# A nanobody against a DUF4375 protein

The target is a DUF4375 domain-containing protein from Bacillaceae.

Target sequence: MENKYGKKVTPVHKFMRYFIDHNKNIPLQKLIDKKYDHSLFRPLLAETEDYVLQHISYIHAGSFVTYLIDTYGLDKFEQLYNKSEPENRLTEIYGMTTVELENEWIQYIKKNITFTSDDRLELDSFYIINSEIDSIDPEIFEKE

Starting nanobody (VHH): EVQLVESGGGLVQAGGSLRLSCVASGITLSNFLGAWYRQPPGNERDWVATILGTKTHYADSVKGRFTVSRDNAKNTLYLQMNSLEPEDTATYYCWDMDFYIWGQGTLVTVSS

A model of the two together, with the target as the first chain:
């Protein structure tokens, strides 16, 4: 049910589940590594694949942040907010390595997120986005 | 308030053309994924066309006849519909993925 303003939110976990199922999820280490910040979040938007990579990167970040807040609470997430060096802060705050957090996040998505006939809009969007993913450097999706 | 407003629908004879507009207010339309859907009378809402970044995609039933485009200066998404057929009769909706919102729709009726 929508609030009185009719606003809805992007179903980041549905998109994330699609990426996981198709081996197109971006490793968490790359999402938090400054080395990849420009390519993932602030690219020079010259080509369609730049837009696609930027958008899926934000979906990944949105899904991960939502997972952290829902699982461990807003108070813990606020300790991370606006900090540099997020890998060190993640381990300090959550008591887990980046790899361990990633595995829990992925398992949470696989366990709790399914597709139904009501997800037609999401599935149409996935089909279009996936058709353009082949133009993205495949190294982006590889684990280190 | 964030809204998408479709316009340009109406009655047209088969073989004719129409241009639909979707104007955003309260937001700047994204450069990522905008789409047109249509709902024929008594049927489900079906995908028609998508613009993703600079590239366009079309349902097989409209490919070659419909063109989706975006004018960022006017904050507007367009659907140019040519060679219209009675099967194109539907309420047409625009949709924006970043804001995850629909417009209210504009009716297109194609007479034989």
């Amino acid at each position: 049910m929508e609030n009185k303003y009719g606003k809805k939110v992007t179903p980041v976990h549905k998109f994330m589940r699609y990426f996981i199922d198709h081996n197109k999820n971006i490793p968490l280490q790359k999402l938090i590594d400054k080395k990849y910040d420009h390519s993932l979040f602030r690219p020079l938007l010259a080509e369609t694949e730049d837009y696609v990579l930027q958008h899926i990167s934000y979906i990944h970040a949105g899904s991960f942040v939502t997972y952290l807040i829902d699982t461990y609470g807003l108070d813990k997430f606020e300790q991370l907010y606006n900090k540099s060096e997020p890998e060190n802060r993640l381990t300090e705050i959550y008591g887990m390595t980046t790899v361990e957090l990633e595995n829990e996040w992925i398992q949470y998505i696989k366990k709790n997120i399914t597709f139904t006939s009501d997800d037609r809009l999401e599935l149409d969007s996935f089909y279009i986005i996936n058709s353009e993913i082949d133009s993205i450097d495949p190294e982006i999706f590889e684990k280190e | 308030e964030v809204q998408l407003v479709e316009s340009g629908g109406g009655l047209v004879q088969a073989g004719g053309s129409l241009r639909l507009s979707c104007v955003a207010s309260g937001i700047t339309l994204s450069n990522f994924l905008g789409a047109w859907y249509r709902q024929p009378p008594g049927n489900e809402r079906d995908w028609v066309a998508t613009i993703l970044g600079t590239k366009t995609h079309y349902a097989d039933s409209v490919k070659g006849r419909f063109t989706v485009s975006r004018d960022n200066a006017k904050n507007t998404l367009y659907l140019q519909m040519n060679s219209l057929e009675p099967e194109d009769t539907a309420t047409y909706y625009c949709w924006d993925m970043d804001f995850y919102i629909w417009g209210q729709g504009t009716l297109v009726t194609v007479s034989s």

The site is mostly helical. With each chain numbered sequentially, the target presents hydrophobic F15, V52, L121, I128 and I129, the rings of Y51 and H55, acidic E122, D124 and E132, and a loop spanning V9 to P11.

All structures and outcomes here come from computational prediction, not measurement. Each design is compared with its parent, the best sequence so far.

## 1. N31P/H57Y/F99V

Binder N31 rests on target Y51, binder H57 touches target I128 and hydrogen-bonds to E132, and binder F99 grazes target K8. In this model, N31P/H57Y/F99V appears to leave the nanobody far worse at binding. No reliable placement emerges. Proline may distort CDR1, but the three effects cannot be separated.

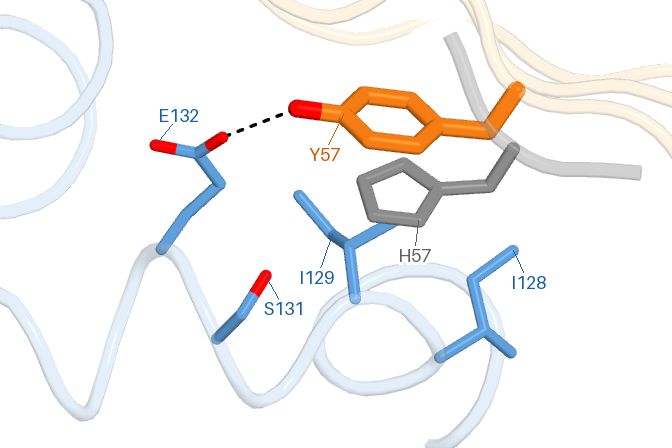
H57Y is shown with the old side chain in gray, the new in orange, and target I128, I129, S131 and E132 in blue. Throughout, dashed lines are the polar contacts of just the one model drawn; the discussion ignores those that don't recur across predictions.

## 2. G53Y

In CDR2, G53 only brushes target T48 and Y51. G53Y is predicted to leave binding about unchanged, so the parent stays. The tyrosine lies against target Y51 and hydrogen-bonds to it, but binder N31 loses Y51, Y37 loses packing against target D124, and T54 loses a backbone hydrogen bond to target T48. Gains and losses plausibly cancel.

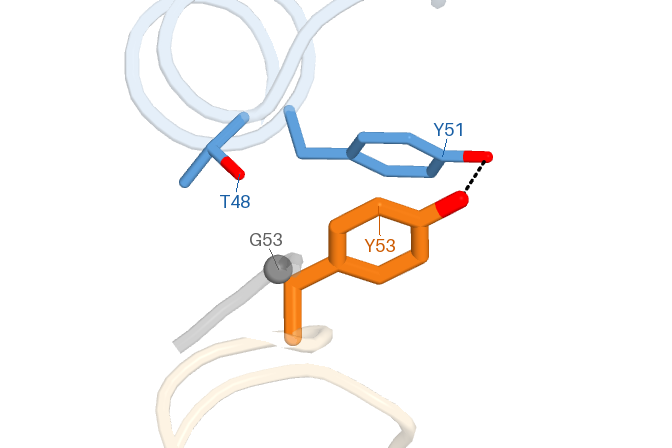
G53Y appears beside target T48 and Y51.

## 3. H57R

H57, in CDR2, meets target I128 and hydrogen-bonds to E132. If H57R is made, the parent is expected to remain the better binder. The variant's placement is uncertain. Although arginine complements the acid's charge, its flexible chain may replace a compact ring poorly.

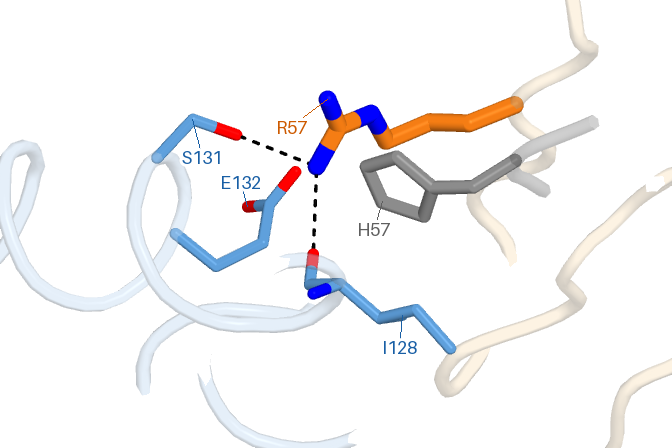
H57R is shown with target I128, S131 and E132.

## 4. N31G/F32Y/D98H

In CDR1, N31 touches target Y51 while F32 nestles among target Y51, V52, H55 and I129; in CDR3, D98 hydrogen-bonds to that same H55. With N31G/F32Y/D98H applied, predicted binding drops sharply. The model finds no dependable arrangement. An added hydroxyl in a snug site or loss of the aspartate could contribute, but neither is isolated.

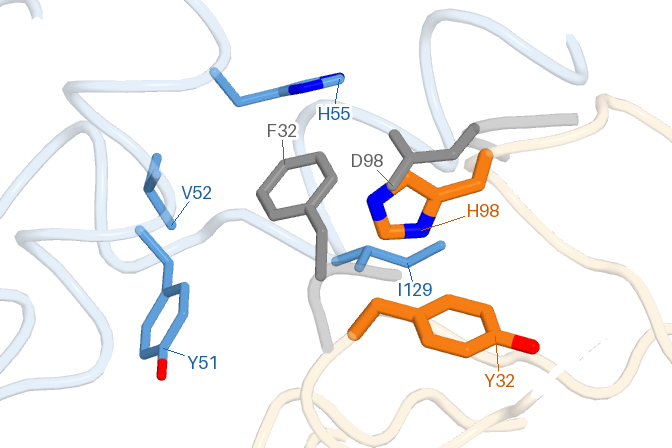
F32Y and D98H appear with target Y51, V52, H55 and I129.

## 5. T50I/L52Y/Y100G

CDR2 residues T50 and L52 share target I128, with L52 also reaching target V52 and E132. In CDR3, Y100 covers the target's V9–P11 loop and L121 and hydrogen-bonds to E122. For the binder carrying T50I/L52Y/Y100G, modelled association is strongly disfavored relative to the parent. The binding geometry is unresolved. Glycine removes a broad aromatic surface, and the larger CDR2 side chains may add crowding.

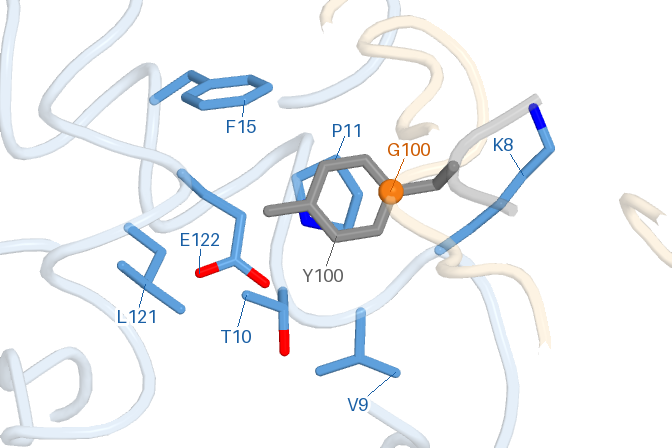
Y100G is shown with target residues including V9, T10, P11, L121 and E122.

## 6. F32Q/W95F/M97I

Binder F32 and the CDR3 residue M97 both touch target H55 and I129, with M97 also reaching target F15. W95, also in CDR3, leans on target L121. F32Q/W95F/M97I severely compromises predicted affinity. No trustworthy complex results, though reshaping three hydrophobic contacts at once probably spoils the fit.

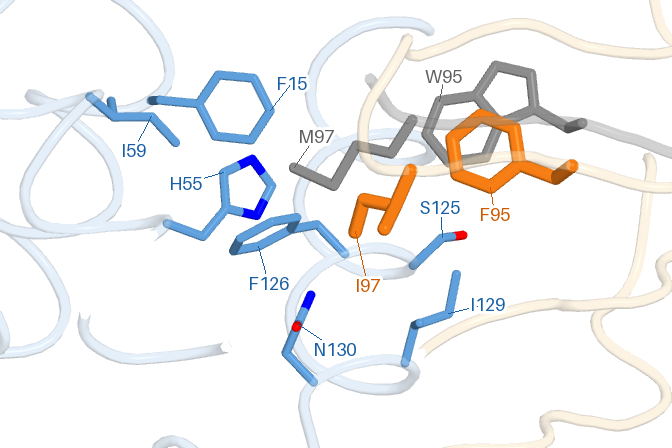
M97I and W95F appear with target residues including F15, H55, S125 and I129.

## 7. F32H

The binder's F32 ring sits among target Y51, V52, H55 and I129. In this model, F32H appears to make the nanobody a worse binder. Its contacts cannot be assigned with confidence. Histidine is aromatic but smaller and more polar, which likely suits the valine and isoleucine less well.

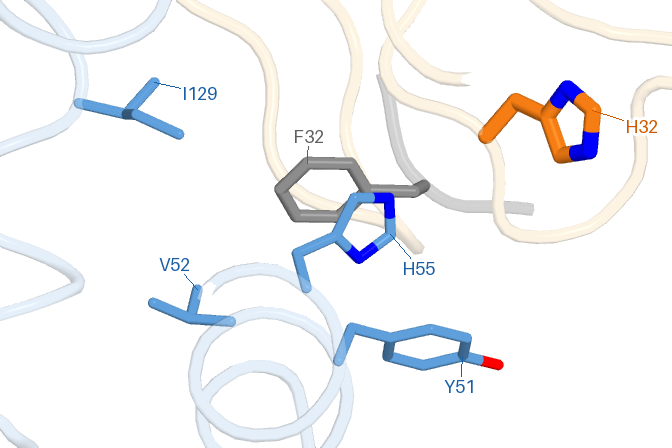
F32H is shown among target Y51, V52, H55 and I129.

## 8. F32L

F32L puts an aliphatic side chain in place of the ring that spans target Y51, V52, H55 and I129. The mutation is predicted to weaken binding. Leucine keeps Y51 and H55 but loses V52 and I129, suggesting that hydrophobicity is insufficient without phenylalanine's reach and shape.

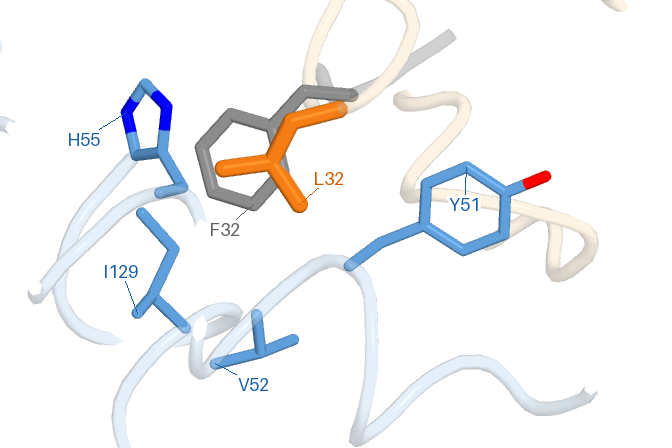
F32L appears with target Y51, V52, H55 and I129.

## 9. H57Y

Binder H57 lies against target I128 and hydrogen-bonds to E132. If H57Y is made alone, the parent is expected to be outperformed, and this design becomes the new parent. Tyrosine preserves both interactions, while binder K55 gains packing against E132. A larger ring tipped with a hydroxyl may bridge the hydrophobic and acidic neighbors more comfortably. The loss in design 1 therefore probably involves N31P, F99V or the combination.

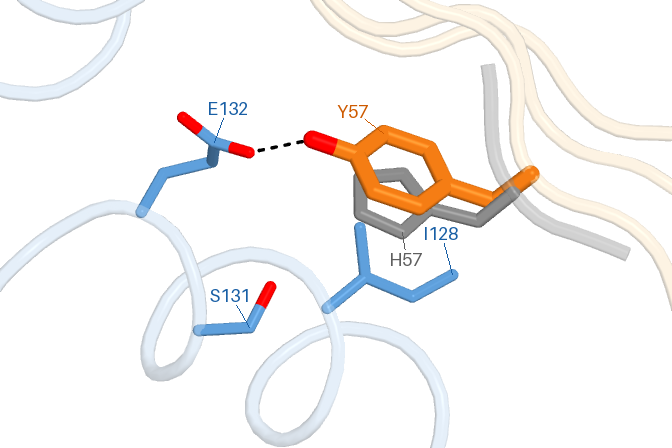
H57Y is shown beside target I128, S131 and E132.

## 10. N31D/G34V/G53V

In CDR1, N31 touches target Y51 and G34 has no persistent target contact; in CDR2, G53 skims target T48 and Y51. With N31D/G34V/G53V applied, computed binding goes up, and all three mutations join H57Y in the parent.

Binder D31 retains Y51, V34 still lacks a steady partner, and V53 settles against T48 and Y51. Meanwhile, binder L52 loses target V52, T54 loses a hydrogen bond to T48, and Y100 loses packing against target E122. Filling the space at position 53 is a plausible source of the gain, but no single mutation can be credited.

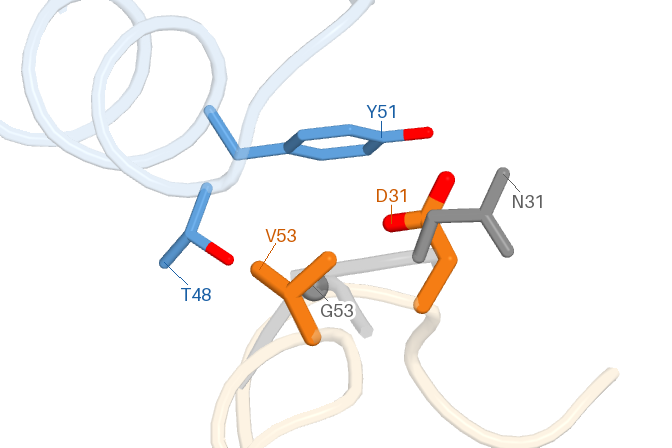
G53V and N31D appear with target T48 and Y51.

## 11. L33M/L52R/F99I

L33 in CDR1 contacts target I129, L52 in CDR2 contacts target T48, I128 and E132, and F99 in CDR3 grazes target Y5. With L33M/L52R/F99I, predicted association is heavily disfavored relative to the parent.

The binder shifts. Its M33 meets target F126, while R52 forms a salt bridge with target E132 and hydrogen bonds to N130 and the I129 backbone. Binder F32 loses I129, and Y37 loses target D124. The new polar bonds apparently cannot repay the disruption.

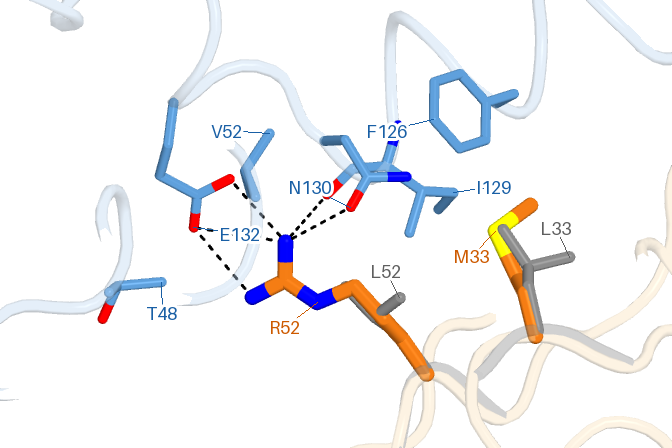
L52R and L33M are shown near target F126, I129, N130 and E132, with the old binder laid onto the new pose.

## 12. V53P

Binder V53 rests against target T48 and Y51. V53P greatly compromises computed affinity. Proline keeps only Y51, and the nanobody moves: its L33 and Y37 gain target S125, but Y37 loses its hydrogen bond to target D124, and L52 leaves target I128 and E132. Proline's restricted backbone may bend CDR2 out of register.

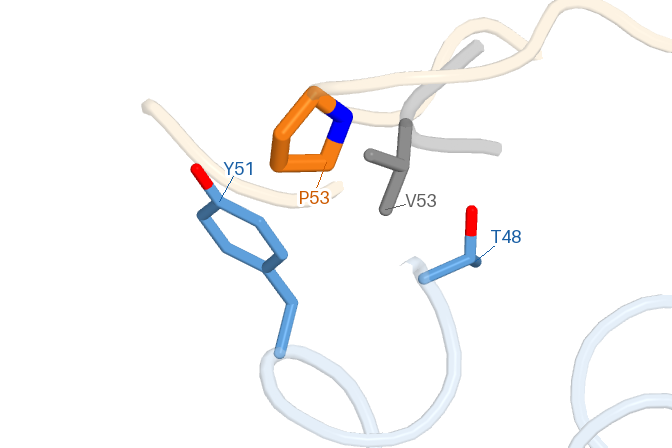
V53P appears beside target T48 and Y51.

## 13. F32Q/F99E/Y100L

Binder F32 spans the patch between target Y51 and I129, F99 brushes target Y5, and Y100 covers the target loop and hydrogen-bonds to E122. In this model, F32Q/F99E/Y100L appears to leave a far poorer binder. It has no convincing placement. Losing two well-engaged rings is a likely cause, though individual shares are unknown.

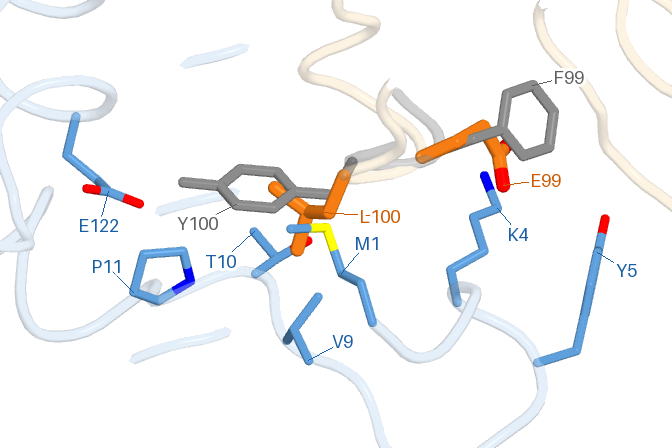
Y100L and F99E are shown near target Y5, V9, T10, P11 and E122, with the variant laid onto the earlier design's pose.

## 14. F32D

F32D replaces the binder ring touching target Y51, V52, H55 and I129 with a short carboxylate. It is predicted to weaken binding greatly. Aspartate holds no lasting contact, and the binder slides, its T50 and L52 both leaving target I128. A charge that prefers water probably cannot anchor this largely nonpolar patch.

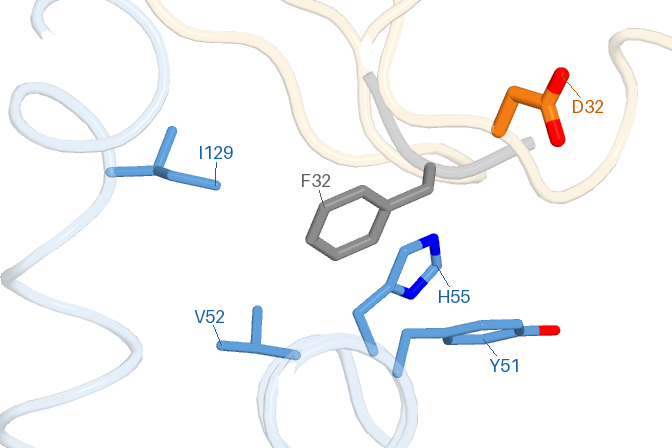
F32D appears with target Y51, V52, H55 and I129.

## 15. F32W

F32W enlarges the ring that contacts target Y51, V52, H55 and I129. If it is made, the parent is expected to stay the better binder. Tryptophan retains those partners and adds a hydrogen bond to H55. Binder Y100 regains packing against target E122, while T50 loses target I128. These contacts do not readily explain the decline; extra bulk may strain the fit.

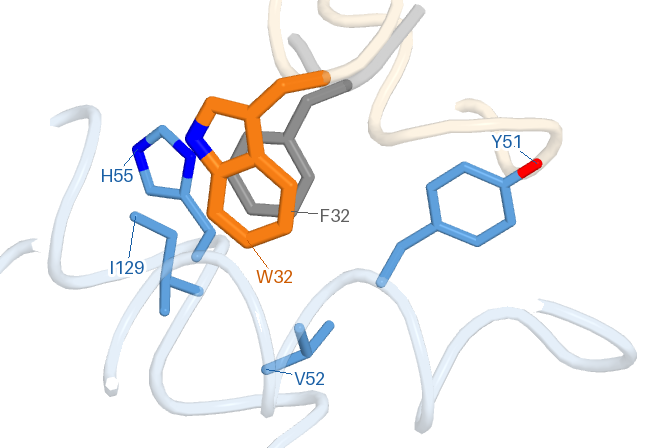
F32W is shown among target Y51, V52, H55 and I129.

## What the target asks of a binder

The best overall is design 10, carrying N31D/G34V/G53V/H57Y. It is predicted to bind far better than the starting nanobody, with moderate confidence in the modelled interface.

Final sequence: EVQLVESGGGLVQAGGSLRLSCVASGITLSDFLVAWYRQPPGNERDWVATILVTKTYYADSVKGRFTVSRDNAKNTLYLQMNSLEPEDTATYYCWDMDFYIWGQGTLVTVSS

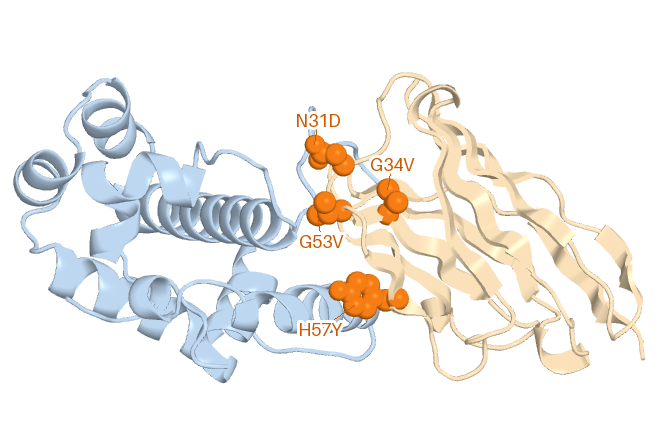
The final complex shows the target in pale blue and the binder in pale orange, with mutated side chains as orange spheres.

The predictions favor phenylalanine at binder position 32, against target Y51, V52, H55 and I129; histidine, leucine, aspartate and tryptophan each fare worse. At position 57 they favor tyrosine, whose ring meets target I128 while it hydrogen-bonds to E132. Valine at 53, against target T48 and Y51, is favored in combination with binder D31 and V34.

The remaining modelled interface relies on positions never mutated alone. Binder L33, W47, T50, L52 and M97 supply largely nonpolar surface around target I128 and I129, and binder W95 and W102 cover target L121. Binder Y37, K55 and Y100 engage target D124, E132 and E122, respectively, with Y100 also covering the loop.

The predictions disfavor proline at 53, arginine at 57 and replacing several hydrophobic contacts together. They favor side chains that fit the existing arrangement over those that add a hydrogen bond or salt bridge at its expense.